Engineer: The target is a VOC family protein from Cyanophyceae: MLKRIDHIYLSVSNFSQSETFYDLVMRELGQHKGHKVIAQEPHAHYFGPQFQLTIRPARSAQKHDPYAPGLHHLCFQVETMTDVDLCFEKLRSVGIKVSQPKRYPEYHPEYYAIFFDDPDGIRLEIVAKTAARQALELRWDELKEFLNPLQTLPNTEFHNA

The starting design is an 86-residue minibinder: MSKEEVVKIMRKELKLIRKKLKKIRKGAKKGKFNSKAFIAVLEALILLIRFYKKNKKKMTKKERKEFRESFYDIANQLIQLLYSLR

Computed backbone of the complex, before any changes:
């Protein structure tokens, strides 16, 4: 059974520039840092018990386009709305263009987030965990038995059963 | 507890859960999500699932199907409040 996304690798156009950027962001997210050379290329690993983000050099000059096939954005969850505000203040204080923290009820009722770009235009988001989501996650194993799997959602099966 | 009492409890508690869930959904549409009420509905559903599992031997096949279908419906609505969304 799936536990989590274990890791994500991002290819970056300027490793030194991106390393400076992600050092700032991932420190605010409480991550630890490792560095490794893999296949003669530098890698920066930002890790904790929940997952790992790695940046590495891109091997092409092609620019990132969030509306081309590929990564549209990456979202990190933090514990509280106060954590989102603290991340906002830190990112703004170092000159990173970042959206104002606010609610997005069109996503779900308590959605509270900020949005910003990395040096390559990879879109990033930091969202607060809500008490309602935490409660649901604590009960997930008991609840998931009654969630519709991807393969069994036609209403006719439900009505005919 | 009798078979009749078990089924009566199931139907009564499902009706209460659905009523409270409807109020939460209505408030959420107006930008006013009630987290406390959501958590209370979730906990009531979990307790009722546990009650169902302890007592399902006292139920008919038709009754067990009725209650499992209700659990699917309510669980989906709770999930859609928190996870559907972009």
């Amino acid at each position: 059974m799936l536990k989590r996304i274990d890791h994500i690798y991002l290819s970056v156009s300027n490793f030194s520039q991106s390393e400076t950027f992600y050092d700032l962001v991932m420190r605010e997210l409480g991550q630890h840092k490792g560095h490794k050379v893999i296949a003669q290329e530098p890698h920066a690993h930002y890790f904790g018990p929940q997952f790992q983000l790695t940046i590495r050099p891109a091997r092409s000059a092609q620019k990132h386009d969030p509306y081309a096939p590929g990564l549209h954005h990456l979202c990190f969850q933090v514990e509280t709305m106060t954590d989102v505000d603290l991340c906002f203040e830190k990112l703004r204080s170092v000159g990173i263009k970042v959206s104002q923290p606010k609610r997005y009820p069109e996503y779900h009722p308590e959605y509270y987030a900020i949005f910003f770009d990395d040096p390559d235009g990879i879109r990033l988001e930091i969202v607060a965990k809500t008490a309602a989501r935490q409660a649901l996650e604590l009960r997930w194993d008991e609840l998931k038995e009654f969630l519709n799997p991807l393969q069994t959602l036609p209403n006719t099966e439900f009505h005919n059963a | 507890m009798s078979k009749e009492e078990v089924v009566k409890i199931m139907r009564k508690e499902l009706k209460l859960i659905r009523k409270k869930l409807k109020k939460i959904r209505k408030g959420a549409k107006k930008g006013k999500f009630n987290s406390k009420a959501f958590i209370a509905v979730l906990e009531a559903l979990i307790l009722l699932i546990r009650f169902y599992k302890k007592n399902k031997k006292k139920m008919t096949k038709k009754e067990r199907k009725e209650f499992r279908e209700s659990f699917y419906d309510i669980a989906n609505q709770l999930i859609q409040l928190l996870y559907s969304l972009r």

Where do they meet?

Analyst: The binder's second and third helices lie against a mostly helical stretch of the target, from Ala131 to Leu147, while binder loops reach target Tyr107 to Tyr111. All structures and binding outcomes here are computational estimates, and none has been measured.

Engineer: What happens with phenylalanine in place of Leu45 and alanine in place of Leu82 on the binder?

Analyst: Predicted binding is improved, making this variant the incumbent, the best design so far. In the second helix, Phe45 rests against target Leu143, which leucine only grazed. In the third, Ala82 keeps target Ala132 and Leu136 but releases Arg133. Fuller hydrophobic contact at 45 or less crowding at 82 could be responsible.

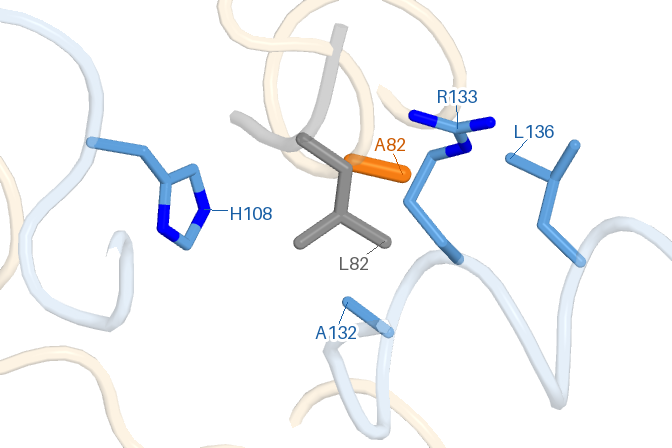
Alanine in place of Leu82 near target Ala132, Arg133 and Leu136, with the old side chain gray, the new orange and target residues blue. These views use one predicted model apiece and draw its polar contacts as dashes; the text follows the consensus of the predictions, so the two can differ.

Engineer: From there, methionine in place of Phe33 and leucine in place of Ala82?

Analyst: Predicted binding is reduced. The binder's loop residue Phe33 spans target His108, Pro109, Glu110 and Ala132, whereas flexible methionine keeps only Pro109. Leu82 regains target Arg133, but the pair is not carried forward.

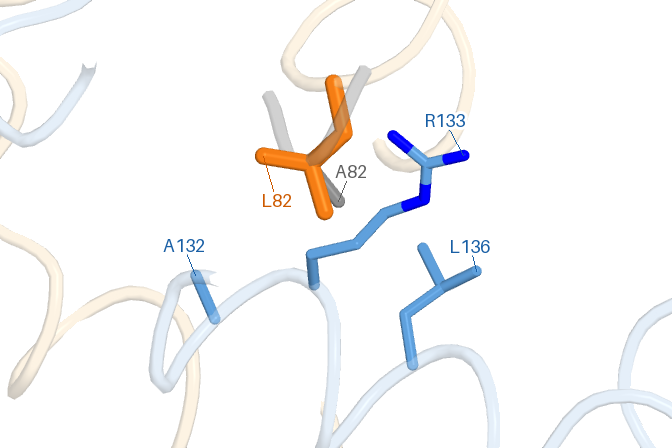
Leucine in place of Ala82, beside target Ala132, Arg133 and Leu136.

Engineer: How about tyrosine in place of Phe38 and serine in place of Tyr72?

Analyst: Modelled binding is improved, and both mutations join the incumbent. Tyr38 keeps the contact with target Ala132. Serine trades Tyr72's contacts with target Phe146, Leu147 and Asn148 for a hydrogen bond to Phe146's backbone, and binder Gln80 gains a backbone hydrogen bond to target Thr156. A small polar residue may fit better here, though neither mutation is tested alone.

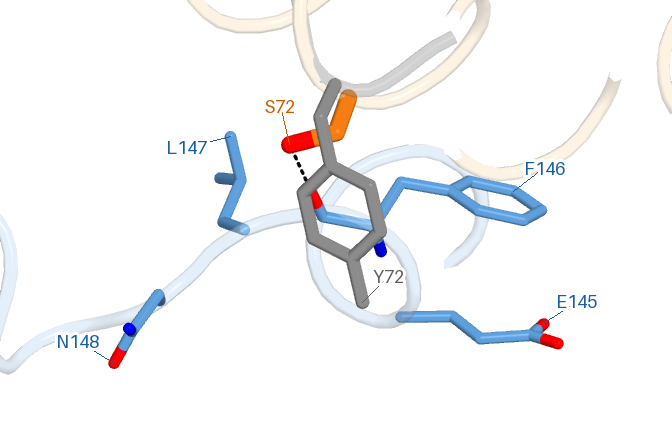
Serine in place of Tyr72, near target Phe146, Leu147 and Asn148.

Engineer: Lysine in place of Arg50, with phenylalanine in place of Ser84?

Analyst: This variant has reduced predicted binding. Lys50 loses arginine's salt bridge to target Glu142 yet remains near the positive Arg139, probably a poor exchange. In the binder's tail, Phe84 meets target Leu153, leaving the Tyr107 and Tyr111 that serine touched.

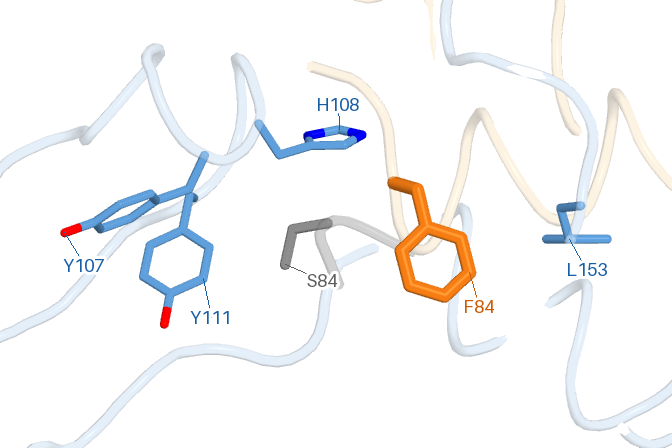
Phenylalanine in place of Ser84, with target Tyr107, Tyr111 and Leu153.

Engineer: Asparagine in place of Ile39 and phenylalanine in place of Tyr83?

Analyst: Binding is predicted to be reduced. Polar Asn39 only brushes target Ala135, where isoleucine sat snugly. Phe83 retains target Arg133, Leu136 and Trp140 but lacks the hydroxyl that hydrogen-bonded to Glu137.

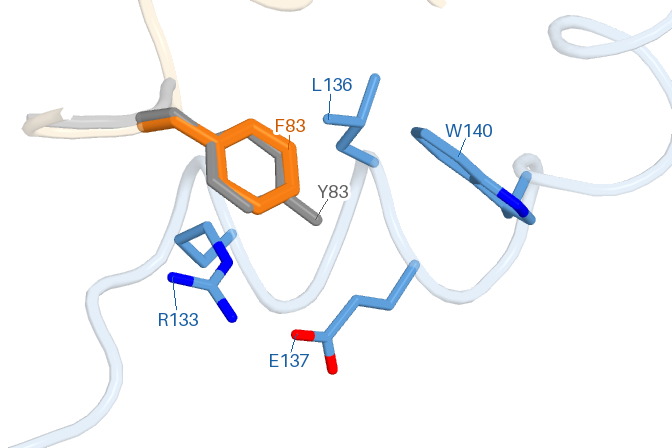
Phenylalanine in place of Tyr83, among target Arg133, Leu136, Glu137 and Trp140.

Engineer: What of glutamine in place of Ile49 and valine in place of Ile79?

Analyst: Computed binding is reduced. Gln49 still meets target Phe146, though an amide probably suits that ring less well. The shorter Val79 keeps target Leu136, Leu147 and Leu153 but no longer reaches Trp140.

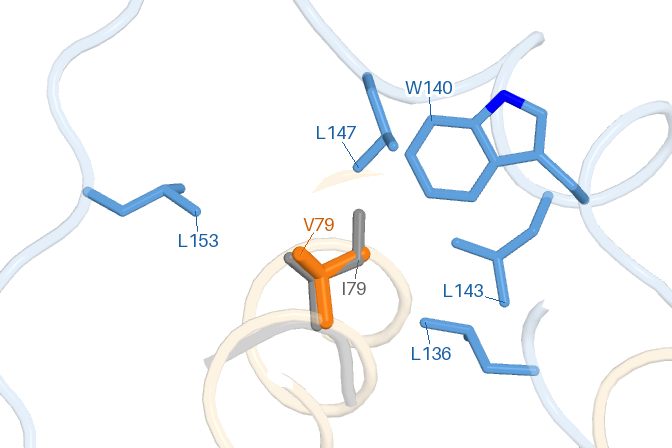
Valine in place of Ile79, near target Leu136, Trp140, Leu147 and Leu153.

Engineer: Glutamine in place of Leu78 and threonine in place of Ser84?

Analyst: The prediction is reduced binding, which the contacts don't explain. Position 78 skims target Leu136 either way, and Thr84 adds target His108 to serine's partners, Tyr107 and Tyr111.

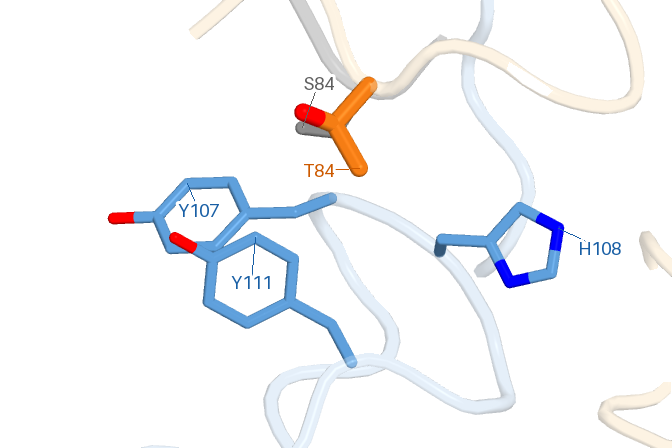
Threonine in place of Ser84, beside target Tyr107, His108 and Tyr111.

Engineer: And valine in place of Ala28, with phenylalanine in place of Leu85?

Analyst: Predicted binding is essentially unchanged, so the incumbent stays. In the first helix, Val28 touches target Phe158 as alanine did. Phe85 exchanges a faint contact with target Asn155 for a closer one with Leu153, without evident benefit.

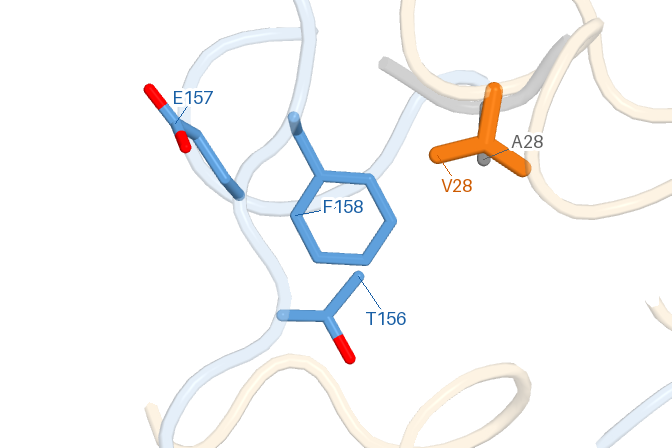
Valine in place of Ala28, near target Thr156, Glu157 and Phe158.

Engineer: Tyrosine in place of Leu42 and methionine in place of Ile79?

Analyst: Modelled binding is greatly reduced. Tyr42 keeps leucine's partners, target Ala135, Leu136, Arg139 and Leu143, and even adds backbone hydrogen bonds. Met79 swaps target Leu153 for Leu143, which binder Ile46 loses. The reshaped side chains may disturb a close fit, but the contacts hardly account for so large a drop.

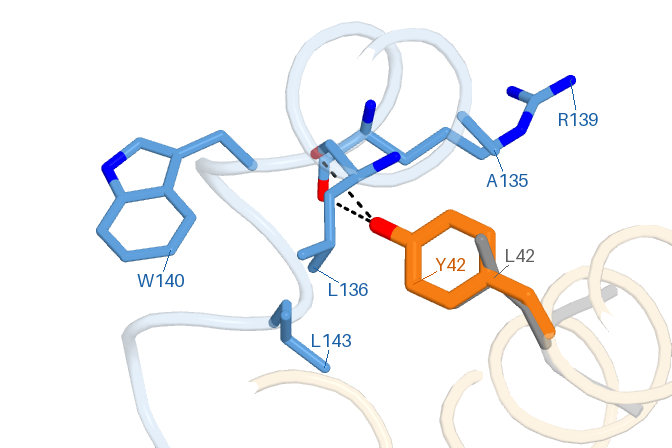
Tyrosine in place of Leu42, against target Ala135, Leu136, Arg139 and Leu143.

Engineer: Asparagine in place of Tyr38 and threonine in place of Ile46?

Analyst: Expected binding is sharply reduced. Asn38 retains little contact with target Ala132, and Thr46 scarcely reaches target Arg139, Glu142 and Leu143, which isoleucine covered. These smaller, more polar residues probably leave the interface underfilled.

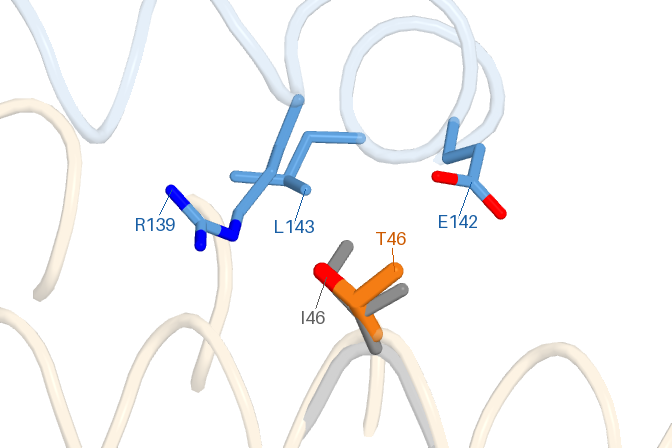
Threonine in place of Ile46, facing target Arg139, Glu142 and Leu143.

Engineer: Valine in place of Ile74, with leucine in place of Ala82?

Analyst: Here predicted binding is greatly reduced. Position 74 has no stable target contact either way, and Leu82 meets the same target Ala132, Arg133 and Leu136 as the incumbent's alanine. Elsewhere, binder Gln80 loses target Thr156, and binder Ser84 loses target Tyr111. Leucine may displace the binder's tail, though valine could also loosen its core.

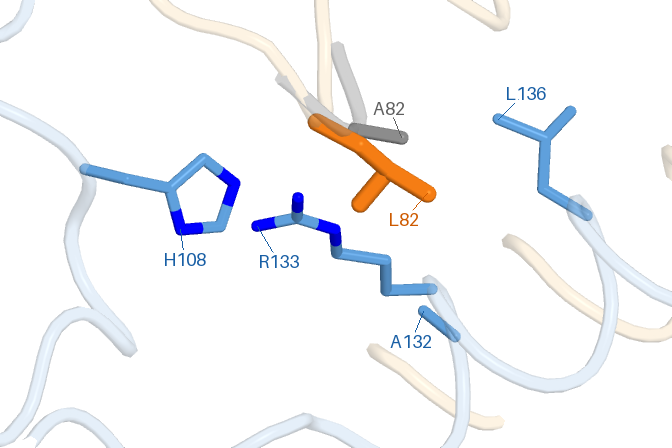
Leucine in place of Ala82, with target His108, Ala132, Arg133 and Leu136.

Engineer: Phenylalanine in place of Tyr38 and histidine in place of Gln80?

Analyst: Binding is reduced in the prediction. Either ring at 38 contacts target Ala132. His80 shifts from target Pro154 to Leu153 and loses the hydrogen bond to Thr156. Since that bond uses the binder's backbone, its loss suggests a local rearrangement.

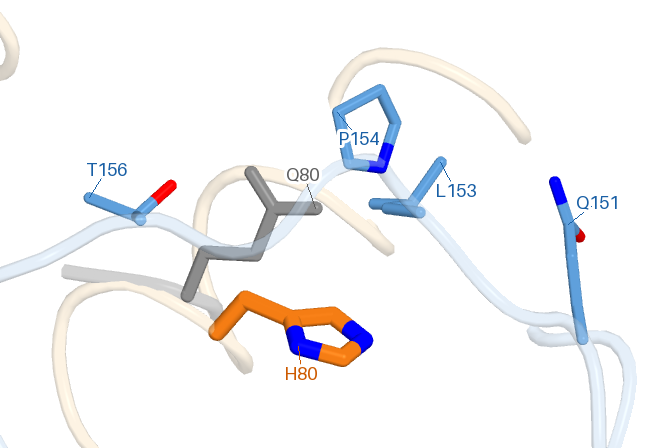
Histidine in place of Gln80, near target Leu153, Pro154 and Thr156.

Engineer: Leucine in place of Phe45 and arginine in place of Phe71?

Analyst: Computed binding is strongly reduced. Leu45 has only a glancing contact with target Leu143. Arg71 still lies against target Phe146, but brings a charge where two aromatic rings met, which may be costly.

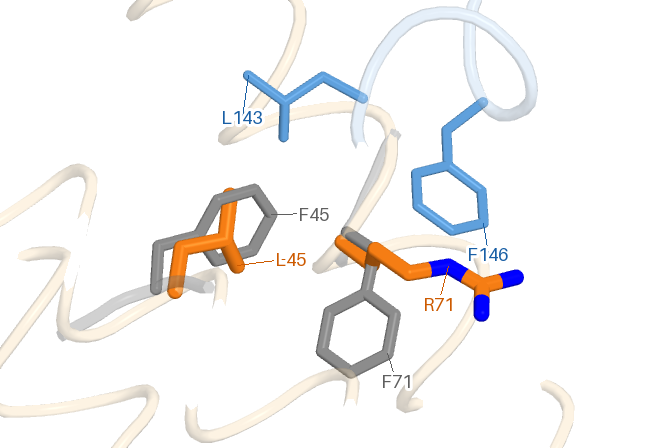
Leucine in place of Phe45 and arginine in place of Phe71, by target Leu143 and Phe146.

Engineer: Tryptophan in place of Phe33 and glutamate in place of Tyr83?

Analyst: The pair gives reduced predicted binding. Trp33 keeps target His108 to Glu110 but loses Ala132. Glu83 leaves all of tyrosine's partners and merely grazes target Tyr107 and His108, perhaps repelled by target Glu137.

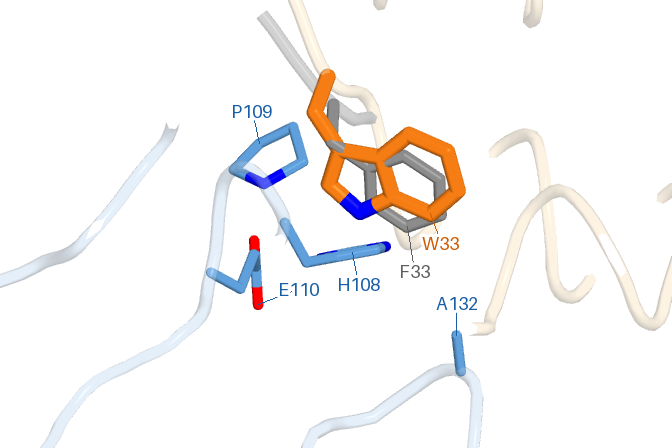
Tryptophan in place of Phe33, with target His108, Pro109, Glu110 and Ala132.

Engineer: Alanine in place of Leu81 and proline in place of Arg86?

Analyst: Modelled binding is much reduced. Ala81 preserves the backbone hydrogen bond to target His108 and adds contact with Phe158. Pro86 keeps only target Tyr107, giving up Tyr111, Phe115 and the salt bridge to Glu125. Losing arginine's reach and charge is the likelier cause.

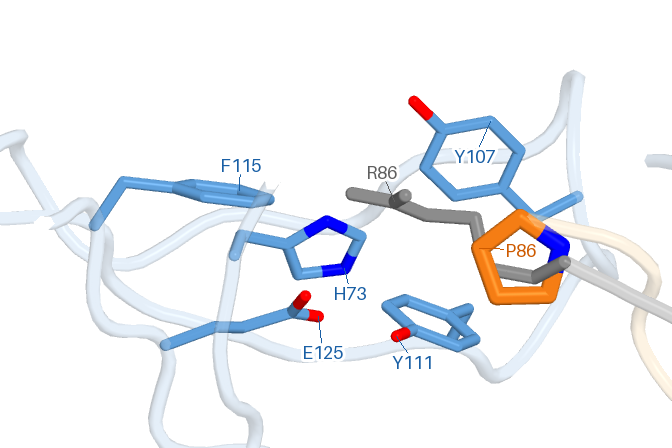
Proline in place of Arg86, near target Tyr107, Tyr111, Phe115 and Glu125.

Engineer: Alanine in place of Glu43 and methionine in place of Leu85?

Analyst: Predicted binding is heavily reduced. Ala43 cannot form glutamate's salt bridge to target Arg139, while position 85 just moves its light touch from target Asn155 to Tyr107. The lost charge pair probably matters more, especially with binder Arg50 also near Arg139.

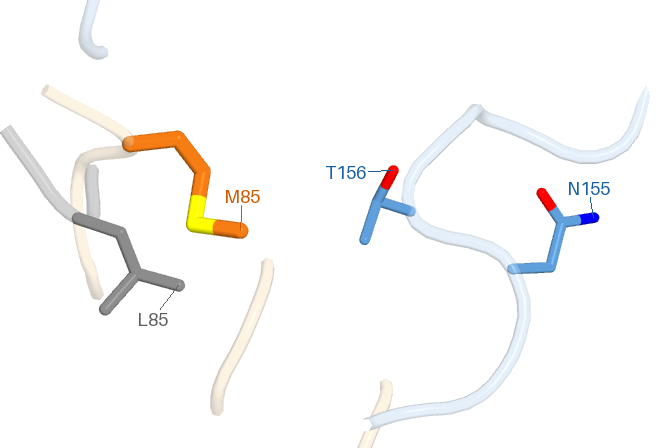
Methionine in place of Leu85, near target Asn155 and Thr156.

Engineer: Leucine in place of Lys29 and leucine in place of Tyr83?

Analyst: Expected binding is reduced. Leu29 drops lysine's marginal contacts with target Glu157 and His159. Leu83 keeps only target Arg133, losing Leu136, Trp140 and the hydrogen bond to Glu137. Every replacement at 83 loses that bond, suggesting the hydroxyl matters.

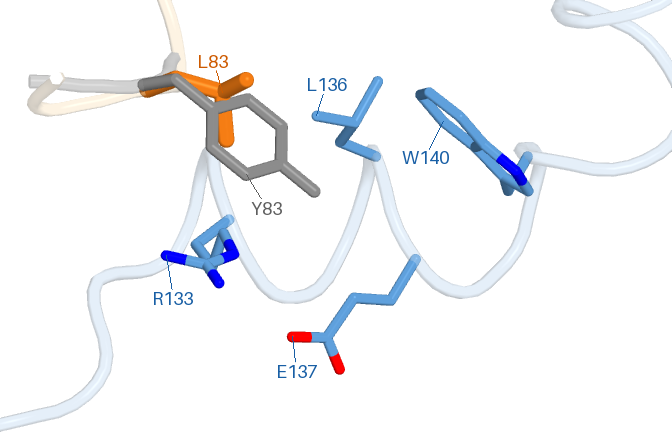
Leucine in place of Tyr83, with target Arg133, Leu136, Glu137 and Trp140.

Engineer: Leucine in place of Phe45 and alanine in place of Ile46?

Analyst: Binding is predicted to be greatly reduced. Leu45 does maintain contact with target Leu143 here, but Ala46 loses it and hardly reaches target Arg139 and Glu142. As with threonine, shortening position 46 probably leaves a gap.

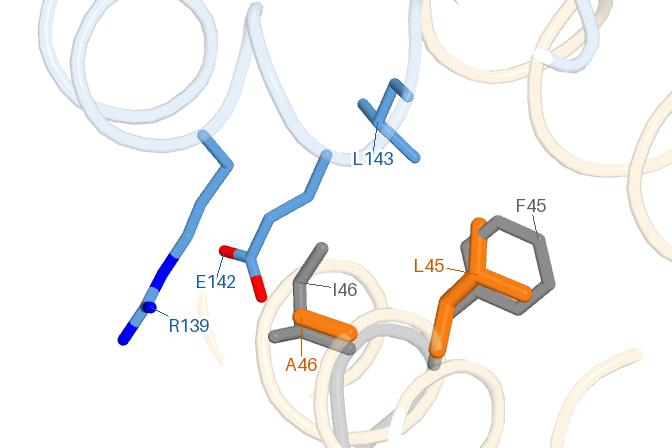
Leucine in place of Phe45 and alanine in place of Ile46, facing target Arg139, Glu142 and Leu143.

Engineer: Which design comes out best?

Analyst: The incumbent carrying Tyr38, Phe45, Ser72 and Ala82. Its interface is confidently modelled, and predicted binding is greatly improved over the start. Its sequence is: MSKEEVVKIMRKELKLIRKKLKKIRKGAKKGKFNSKAYIAVLEAFILLIRFYKKNKKKMTKKERKEFRESFSDIANQLIQLAYSLR

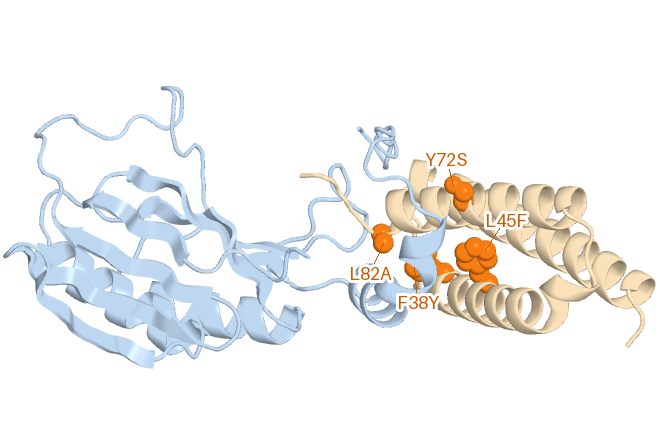
The final complex, with the target pale blue, the binder pale orange and side chains that differ from the start as orange spheres.

Engineer: So what does this target want from a binder?

Analyst: Mutations come in pairs, so individual roles are inferred. The predictions favor a hydrophobic face of binder Ile39, Leu42, Phe45, Ile46, Ile49, Phe71 and Ile79 along target Ala135, Leu136, Trp140, Leu143 and Phe146. They favor rings at binder 33 and 38, near target Ala132, and small residues at 72 and 82.

Around that face, they favor matched polar partners: binder Glu43 with target Arg139, binder Arg50 with target Glu142, binder Arg86 with target Glu125, and binder Tyr83 with target Glu137. They argue against breaking those pairs, shrinking or adding polarity to the hydrophobic face, and adding bulk at 42 or 82, even when new contacts appear.